# Substitutions in a nanobody against a bacterial protein domain

The target, a bacterial gamma-butyrobetaine hydroxylase-like N-terminal domain-containing protein: MSFWDRIKPTERPLSATEAETSADGLHLRLLWEDGLKTDTSAQHLRQQCPCAGCVDEWTNKRTLDASQVPASLRITQVQPVGNYALSFVFSDGHSTGIYPWKLLRELTQPRG

The starting binder, a nanobody of 112 residues: EVQLVESGGGLVQAGGSLRLSCVASGIDLDEGYNAWYRQPPGNERDWVATISDRLRIYADSVKGRFTVSRDNAKNTLYLQMNSLEPEDTATYYCWDNGYKIWGQGTLVTVSS

Structure prediction before any mutation:
């Protein structure tokens, strides 16, 4: 993603209209306003957490060791953040990531 | 005074439908996310559904049967409940995350 993609004004990114977790908490499933259905593992979401404890704000380098996130990690709660993002509570207690719709769309696609 | 008042509960046969209402006064429902919870007899309060802007999130047990909605002109949150089952018997509460307040609850009883 280029610097200009991150700063250029956009009208409104596509957002999810429905969200749910799988019964075991291992997957986040989203229905998007354009009809796309996506599925992403809790592990992947946790590995890609954008919060300051997981990504250095100055360098944008990921500080979280992805191998430290178990495949058994669960989403225990999904919460809206304003009208622009979701946050999650994970079974390891981590809850500080704010995932904007654009990020969620990129993370939940098989080839993104 | 800031308050949420639920209504629309009652006795209904399995397979039936009810629409619950939650009227807010002293606050504006569209300032954050709103949610429905339910407390089955003798059990803890369980999350049912959440609404924020374009987003609707449902507990697995009610997905496809319940629909949450909001009418900003009436400052009212709704829960449309279809295909009701005896396990849906509970006192239903609305929640406003912006002000961190609960309603008083409305009892739904589903008979077999």
């Amino acid at each position: 993603m280029s610097f200009w993609d991150r700063i250029k004004p956009t009208e409104r990114p596509l957002s999810a209209t429905e969200a749910e977790t799988s019964a075991d908490g291992l997957h986040l499933r989203l229905l998007w306003e354009d009809g796309l259905k996506t599925d992403t593992s809790a592990q992947h979401l946790r590995q890609q957490c954008p919060c300051a404890g997981c990504v250095d704000e100055w360098t944008n380098k990921r500080t979280l060791d992805a191998s430290q996130v178990p495949a058994s990690l669960r989403i225990t709660q999904v919460q809206p953040v304003g009208n622009y993002a979701l946050s999650f509570v994970f079974s390891d207690g981590h809850s500080t990531g704010i995932y904007p719709w654009k990020l969620l769309r990129e993370l939940t696609q098989p080839r993104g | 005074e800031v308050q949420l008042v639920e209504s629309g509960g009652g006795l209904v046969q399995a397979g039936g439908s009810l629409r619950l209402s939650c009227v807010a006064s002293g606050i504006d429902l569209d300032e954050g996310y709103n949610a429905w919870y339910r407390q089955p007899p003798g059990n803890e309060r369980d999350w049912v559904a959440t609404i924020s802007d374009r987003l609707r999130i449902y507990a697995d047990s009610v997905k496809g049967r319940f629909t949450v909605s909001r009418d900003n002109a009436k400052n009212t949150l709704y829960l449309q409940m279809n295909s009701l089952e005896p396990e849906d018997t509970a006192t239903y509460y609305c929640w406003d995350n912006g002000y961190k307040i609960w309603g008083q609850g409305t009892l739904v009883t589903v008979s077999s």

The target site includes two stretches of strand, T17–S22 and T76–P80, along with strand residue L86, helix residue W101 and loop residues such as R12, G82 and N83.

All structures and outcomes here are computed predictions, untested by experiment. Each mutant is compared with the parent sequence, the best design up to that point. Residues are numbered sequentially, without an antibody numbering scheme.

## 1. S52N

Binder S52 lies in CDR2, with no reliable contacts because the starting design has no well-defined pose. Is S52N predicted to give stronger binding, weaker binding or no change?

Stronger predicted binding, and this mutant becomes the parent sequence. N52 hydrogen-bonds to the backbone of target G82. The amide probably reaches a loop that serine is too short to hold.

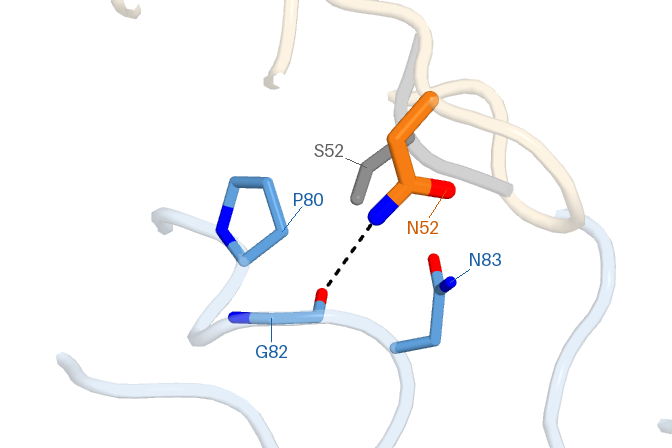
S52N near target P80, G82 and N83, with the old side chain gray, the new one orange and target residues blue. Dashes in these pictures mark polar contacts in a single prediction; the description keeps to bonds found in a majority of the models.

## 2. N52L

Binder N52 now bonds to the backbone of target G82. Does N52L undermine what the parent sequence does well?

Yes, severely: the model no longer settles on a pose, and N52 stays. Leucine is similar in size, but its side chain cannot hydrogen-bond, which suggests that polarity matters here.

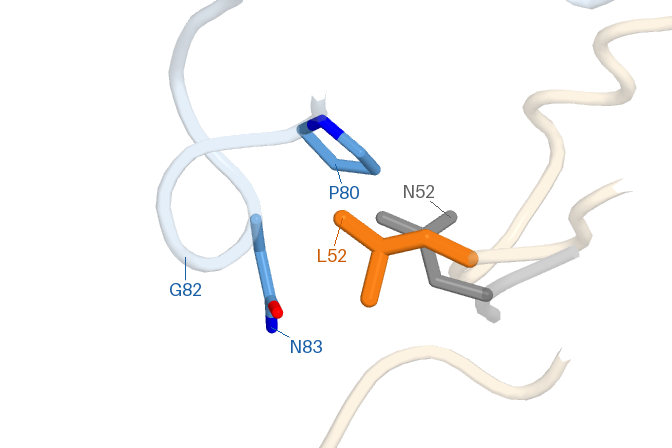
N52L near target P80, G82 and N83.

## 3. I57R

Binder I57, in CDR2, rests against target A19, V78 and P80. True or false: I57R boosts predicted affinity.

False; predicted affinity falls sharply, and the substitution is dropped. No dependable pose remains. A long, charged side chain is probably a poor match for this nonpolar patch.

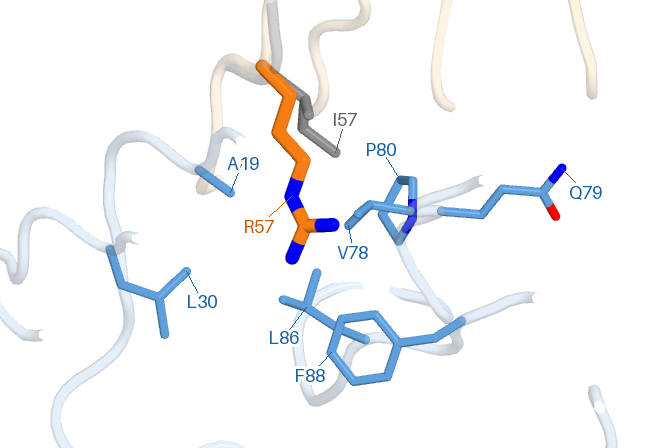
I57R, overlaid on the parent's pose, with target A19, V78 and P80.

## 4. R56V

The backbone of binder R56, in CDR2, hydrogen-bonds to the backbone of target T17 and A19, as in a β-sheet. Is R56V likely to make the binder stickier?

No, it is predicted to be far less sticky, with no clear pose, so R56 stays. Valine could make the same backbone bonds, so these contacts do not explain the loss. Arginine's charge may help beside the acidic target E18.

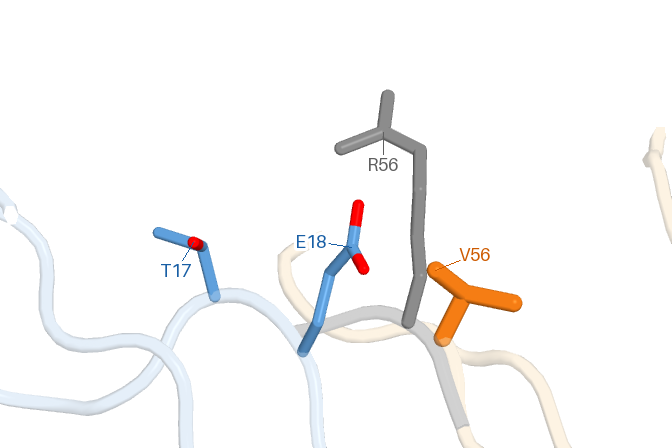
R56V near target T17 and E18.

## 5. L55W

Binder L55, in CDR2, nestles against target A16, T17, E18 and W101. Which bin suits L55W: predicted stronger, weaker or unchanged binding?

Much weaker predicted binding, and the mutant is set aside. Its placement on the target becomes uncertain, perhaps because the indole ring is too large for the space leucine occupies.

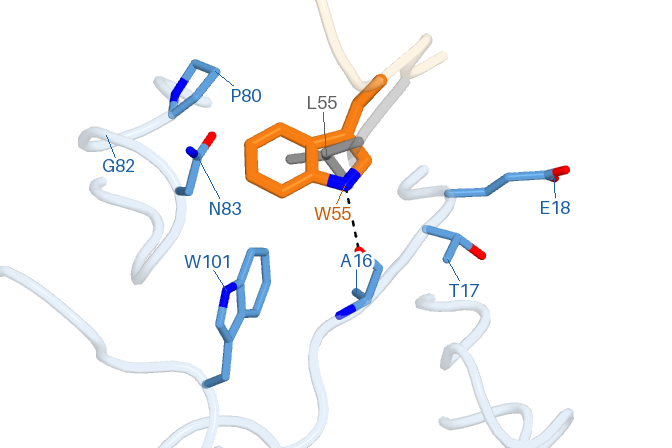
L55W near target A16, T17, E18 and W101.

## 6. D53G

Binder D53, in CDR2, hydrogen-bonds to target N83. Does D53G undercut the parent sequence's predicted binding?

No, it keeps pace in the prediction, though without a gain it is not adopted. G53 has no steady contact. Binder N52 and L55 now touch target P80, while binder R54 leaves target R12 and binder K63 moves away from the like charge of target R29. The D53 bond appears dispensable, or these shifts offset its loss.

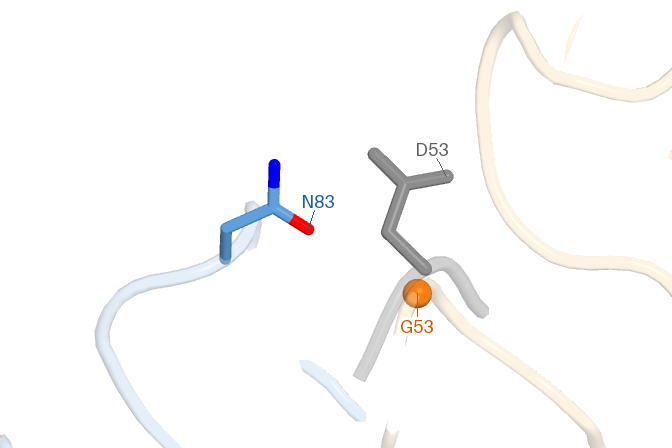
D53G near target N83.

## 7. I57E

Binder I57 still covers target A19, V78 and P80. True or false: I57E raises predicted affinity.

False; predicted affinity drops steeply, no reliable pose emerges, and I57 stays. Since both positive and negative side chains fare badly, the likely problem is burying a charge against nonpolar residues.

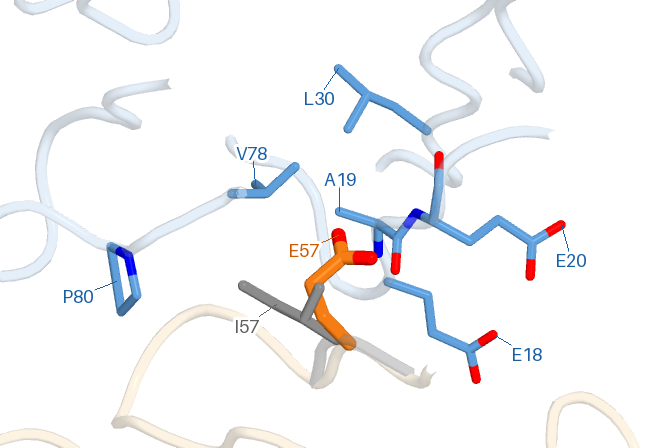
I57E, overlaid on the parent's pose, with target A19, V78 and P80.

## 8. L55P

Binder L55 contacts target A16, T17, E18 and W101. Would L55P be expected to make the binder stickier?

No, it is expected to be much less sticky and is discarded. The model cannot place it with confidence. Proline offers less reach and constrains the backbone, which may distort the pairing of neighboring binder R56 with the target strand.

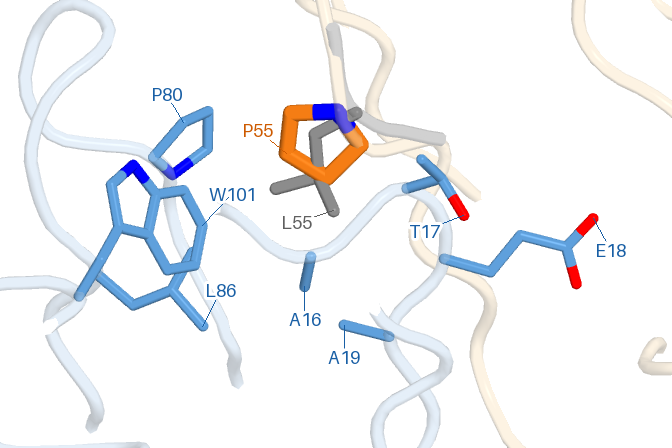
L55P near target A16, T17, E18 and W101.

## 9. L55I

Binder L55 sits against target A16–E18 and W101. Sort L55I by its predicted binding: stronger, weaker or no change.

Much stronger predicted binding, making this the new parent sequence. I55 keeps those contacts and adds target L86. Binder N52 gains contact with target P80, and binder R54 shifts its packing from target R12 to N83. The bond from binder D53 to target N83 disappears, as does a salt bridge from binder K63 to target E20.

Isoleucine is leucine's size but branches nearer the backbone. It probably fits this spot better and favors a strand-like shape.

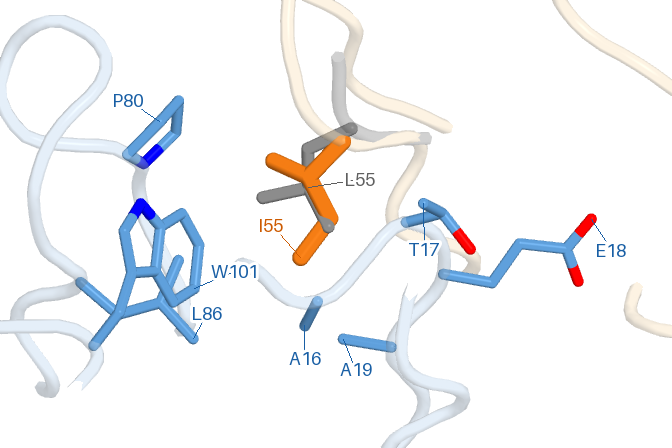
L55I near target A16, T17, E18, L86 and W101.

## 10. Y33F and T50S

Binder Y33, in CDR1, lies against target Q79 and P80, while binder T50, in CDR2, touches target P80. Do Y33F and T50S together undermine the parent sequence's predicted hold?

No, they build on it in the prediction, and both are carried forward. F33 keeps tyrosine's contacts, and S50 hydrogen-bonds to target Q79 and the backbone of target V78. In the binder framework, Y37 now bonds to target Q77, and W47 meets target Q77 and V78. Binder I55 loses target L86, so that contact seems optional, and binder D60 no longer rests against target A23.

Trimming a hydroxyl and a methyl may let this face settle closer, but neither substitution can be credited alone.

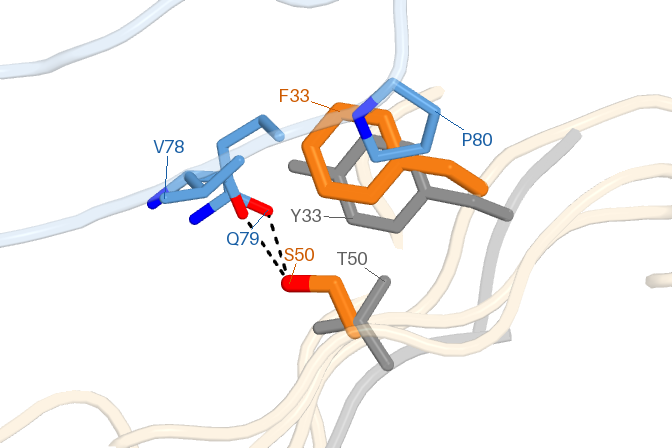
Y33F and T50S near target V78, Q79 and P80.

## 11. R54T

Binder R54, in CDR2, leans on target S15 and N83, close to the like charge of target R12. True or false: R54T improves predicted affinity.

False; predicted affinity declines greatly, so R54 stays. T54 bonds to target N83 and touches target W101, and binder I55 and D60 regain their lost packing. However, backbone-mediated bonds break between binder S50 and target V78, and from binder Y58 and D60 to target T21. Arginine's long side chain may steady the pose enough to outweigh any repulsion.

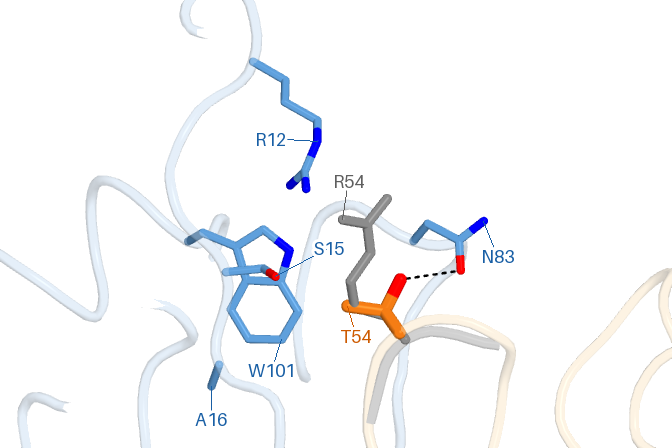
R54T near target R12, S15, N83 and W101.

## 12. R56I and Y58F

Binder R56 pairs with the backbone of target T17 and A19 and now forms a salt bridge with target E18. Binder Y58, also in CDR2, pairs with the backbone of target A19 and T21. Are R56I and Y58F likely to make the binder stickier?

No, the pair is predicted to be far less sticky and is not kept. I56 retains the backbone bonds but loses the salt bridge. Binder F58 and D60 lose target T21, and binder S50 loses its bond to target V78. The strand pairing seems to fray, and either substitution could be responsible.

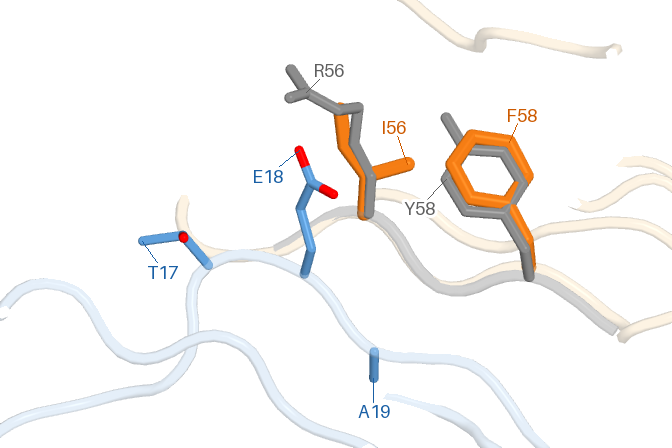
R56I and Y58F near target T17, E18 and A19.

## 13. F33M and R56L

Binder F33 covers target Q79 and P80, and binder R56 holds target T17, E18 and A19. Do F33M and R56L belong under stronger, weaker or unchanged predicted binding?

Far weaker predicted binding, so the parent sequence stands. M33 touches only target P80, and L56 keeps the backbone pairing without the salt bridge. The same bonds to target V78 and T21 disappear again. Losing the flat ring, the charge or both may loosen the interface.

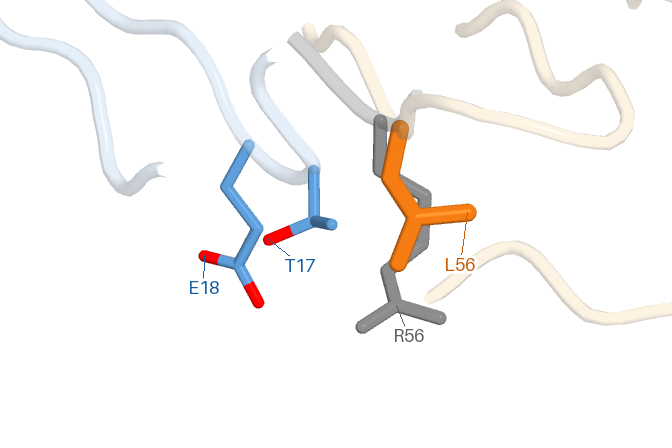
R56L near target T17 and E18.

## 14. R54S

Binder R54 lies along target S15 and N83, near target R12. Does R54S undermine the parent sequence's predicted binding?

Yes, predicted binding weakens, though less than with threonine, and R54 remains. S54 touches and hydrogen-bonds to target N83 but misses target S15, and binder D60 loses a bond to the backbone of target G25. With both short side chains, a new bond apparently cannot replace arginine's reach.

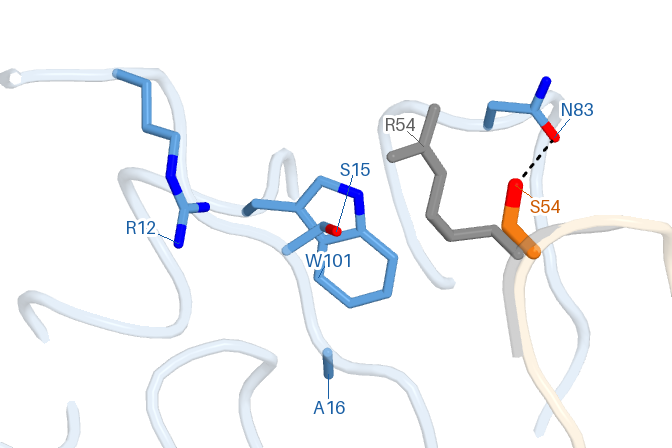
R54S near target R12, S15 and N83.

## 15. N52T and R56K

Binder N52 touches target P80 and bonds to target N83 and the backbone of target G82. Binder R56 pairs with the target strand and bridges to target E18. True or false: N52T with R56K boosts predicted affinity.

False; predicted affinity goes far down, and neither is kept. T52 loses only the bond to target G82. K56 keeps the backbone pairing but, despite its charge, forms no salt bridge. Binder Y37 and W47 lose their bond and packing at target Q77–V78, although binder D60 regains target A23. Exact side-chain geometry may matter at either position.

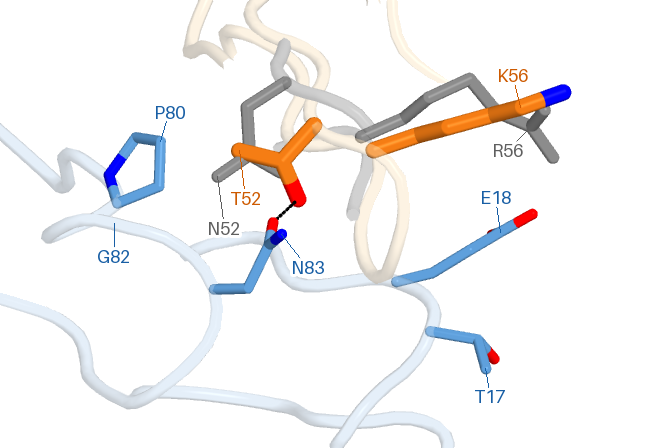
N52T and R56K near target E18, P80, G82 and N83.

## 16. I55F and I57Y

Binder I55 contacts target A16–E18, P80 and W101, while binder I57 contacts target A19 and V78–P80. Are I55F and I57Y expected to make the binder stickier?

No, this mutant is predicted to be much less sticky, lacks a settled pose and is dropped. Aromatic rings may crowd one or both positions, consistent with L55W.

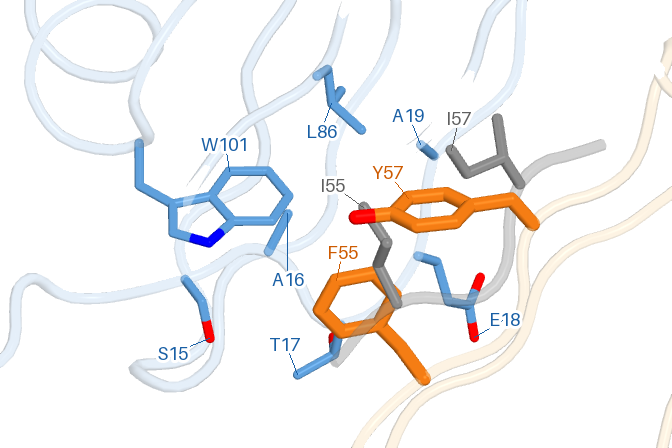
I55F and I57Y near target A16, E18, A19 and W101.

## What the predictions favor

The best design is mutant 10, carrying Y33F, T50S, S52N and L55I. It has a confidently modelled interface and is predicted to bind far better than the start.

Its sequence: EVQLVESGGGLVQAGGSLRLSCVASGIDLDEGFNAWYRQPPGNERDWVASINDRIRIYADSVKGRFTVSRDNAKNTLYLQMNSLEPEDTATYYCWDNGYKIWGQGTLVTVSS

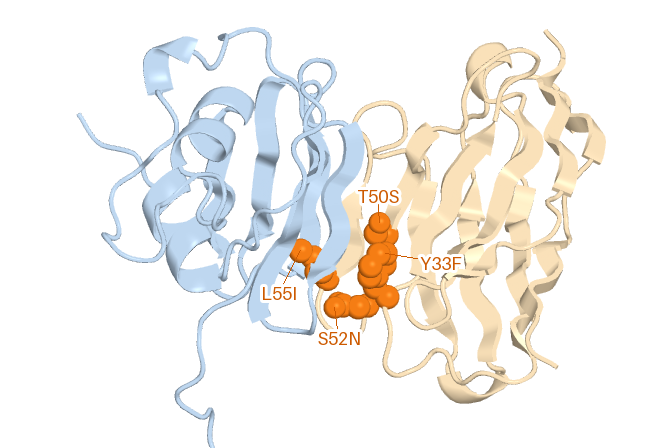
The final complex, with the target pale blue, the binder pale orange and substituted side chains as orange spheres.

The predictions favor a CDR2 that pairs its backbone with target T17, A19 and T21 through binder R56 and Y58, with binder D60 extending the hold to target G25. Isoleucine suits binder positions 55 and 57, against target W101, A19, V78 and P80. Asparagine suits binder 52, reaching the backbone of target G82. Arginine is preferred at binder 56, for target E18, and at binder 54, along target S15 and N83. Binder F33 and S50, supported by framework Y37 and W47, hold target Q77–P80.

The same predictions argue against charge at binder 57, proline or bulky rings at 55, leucine at 52, short side chains at 54, and replacing R56.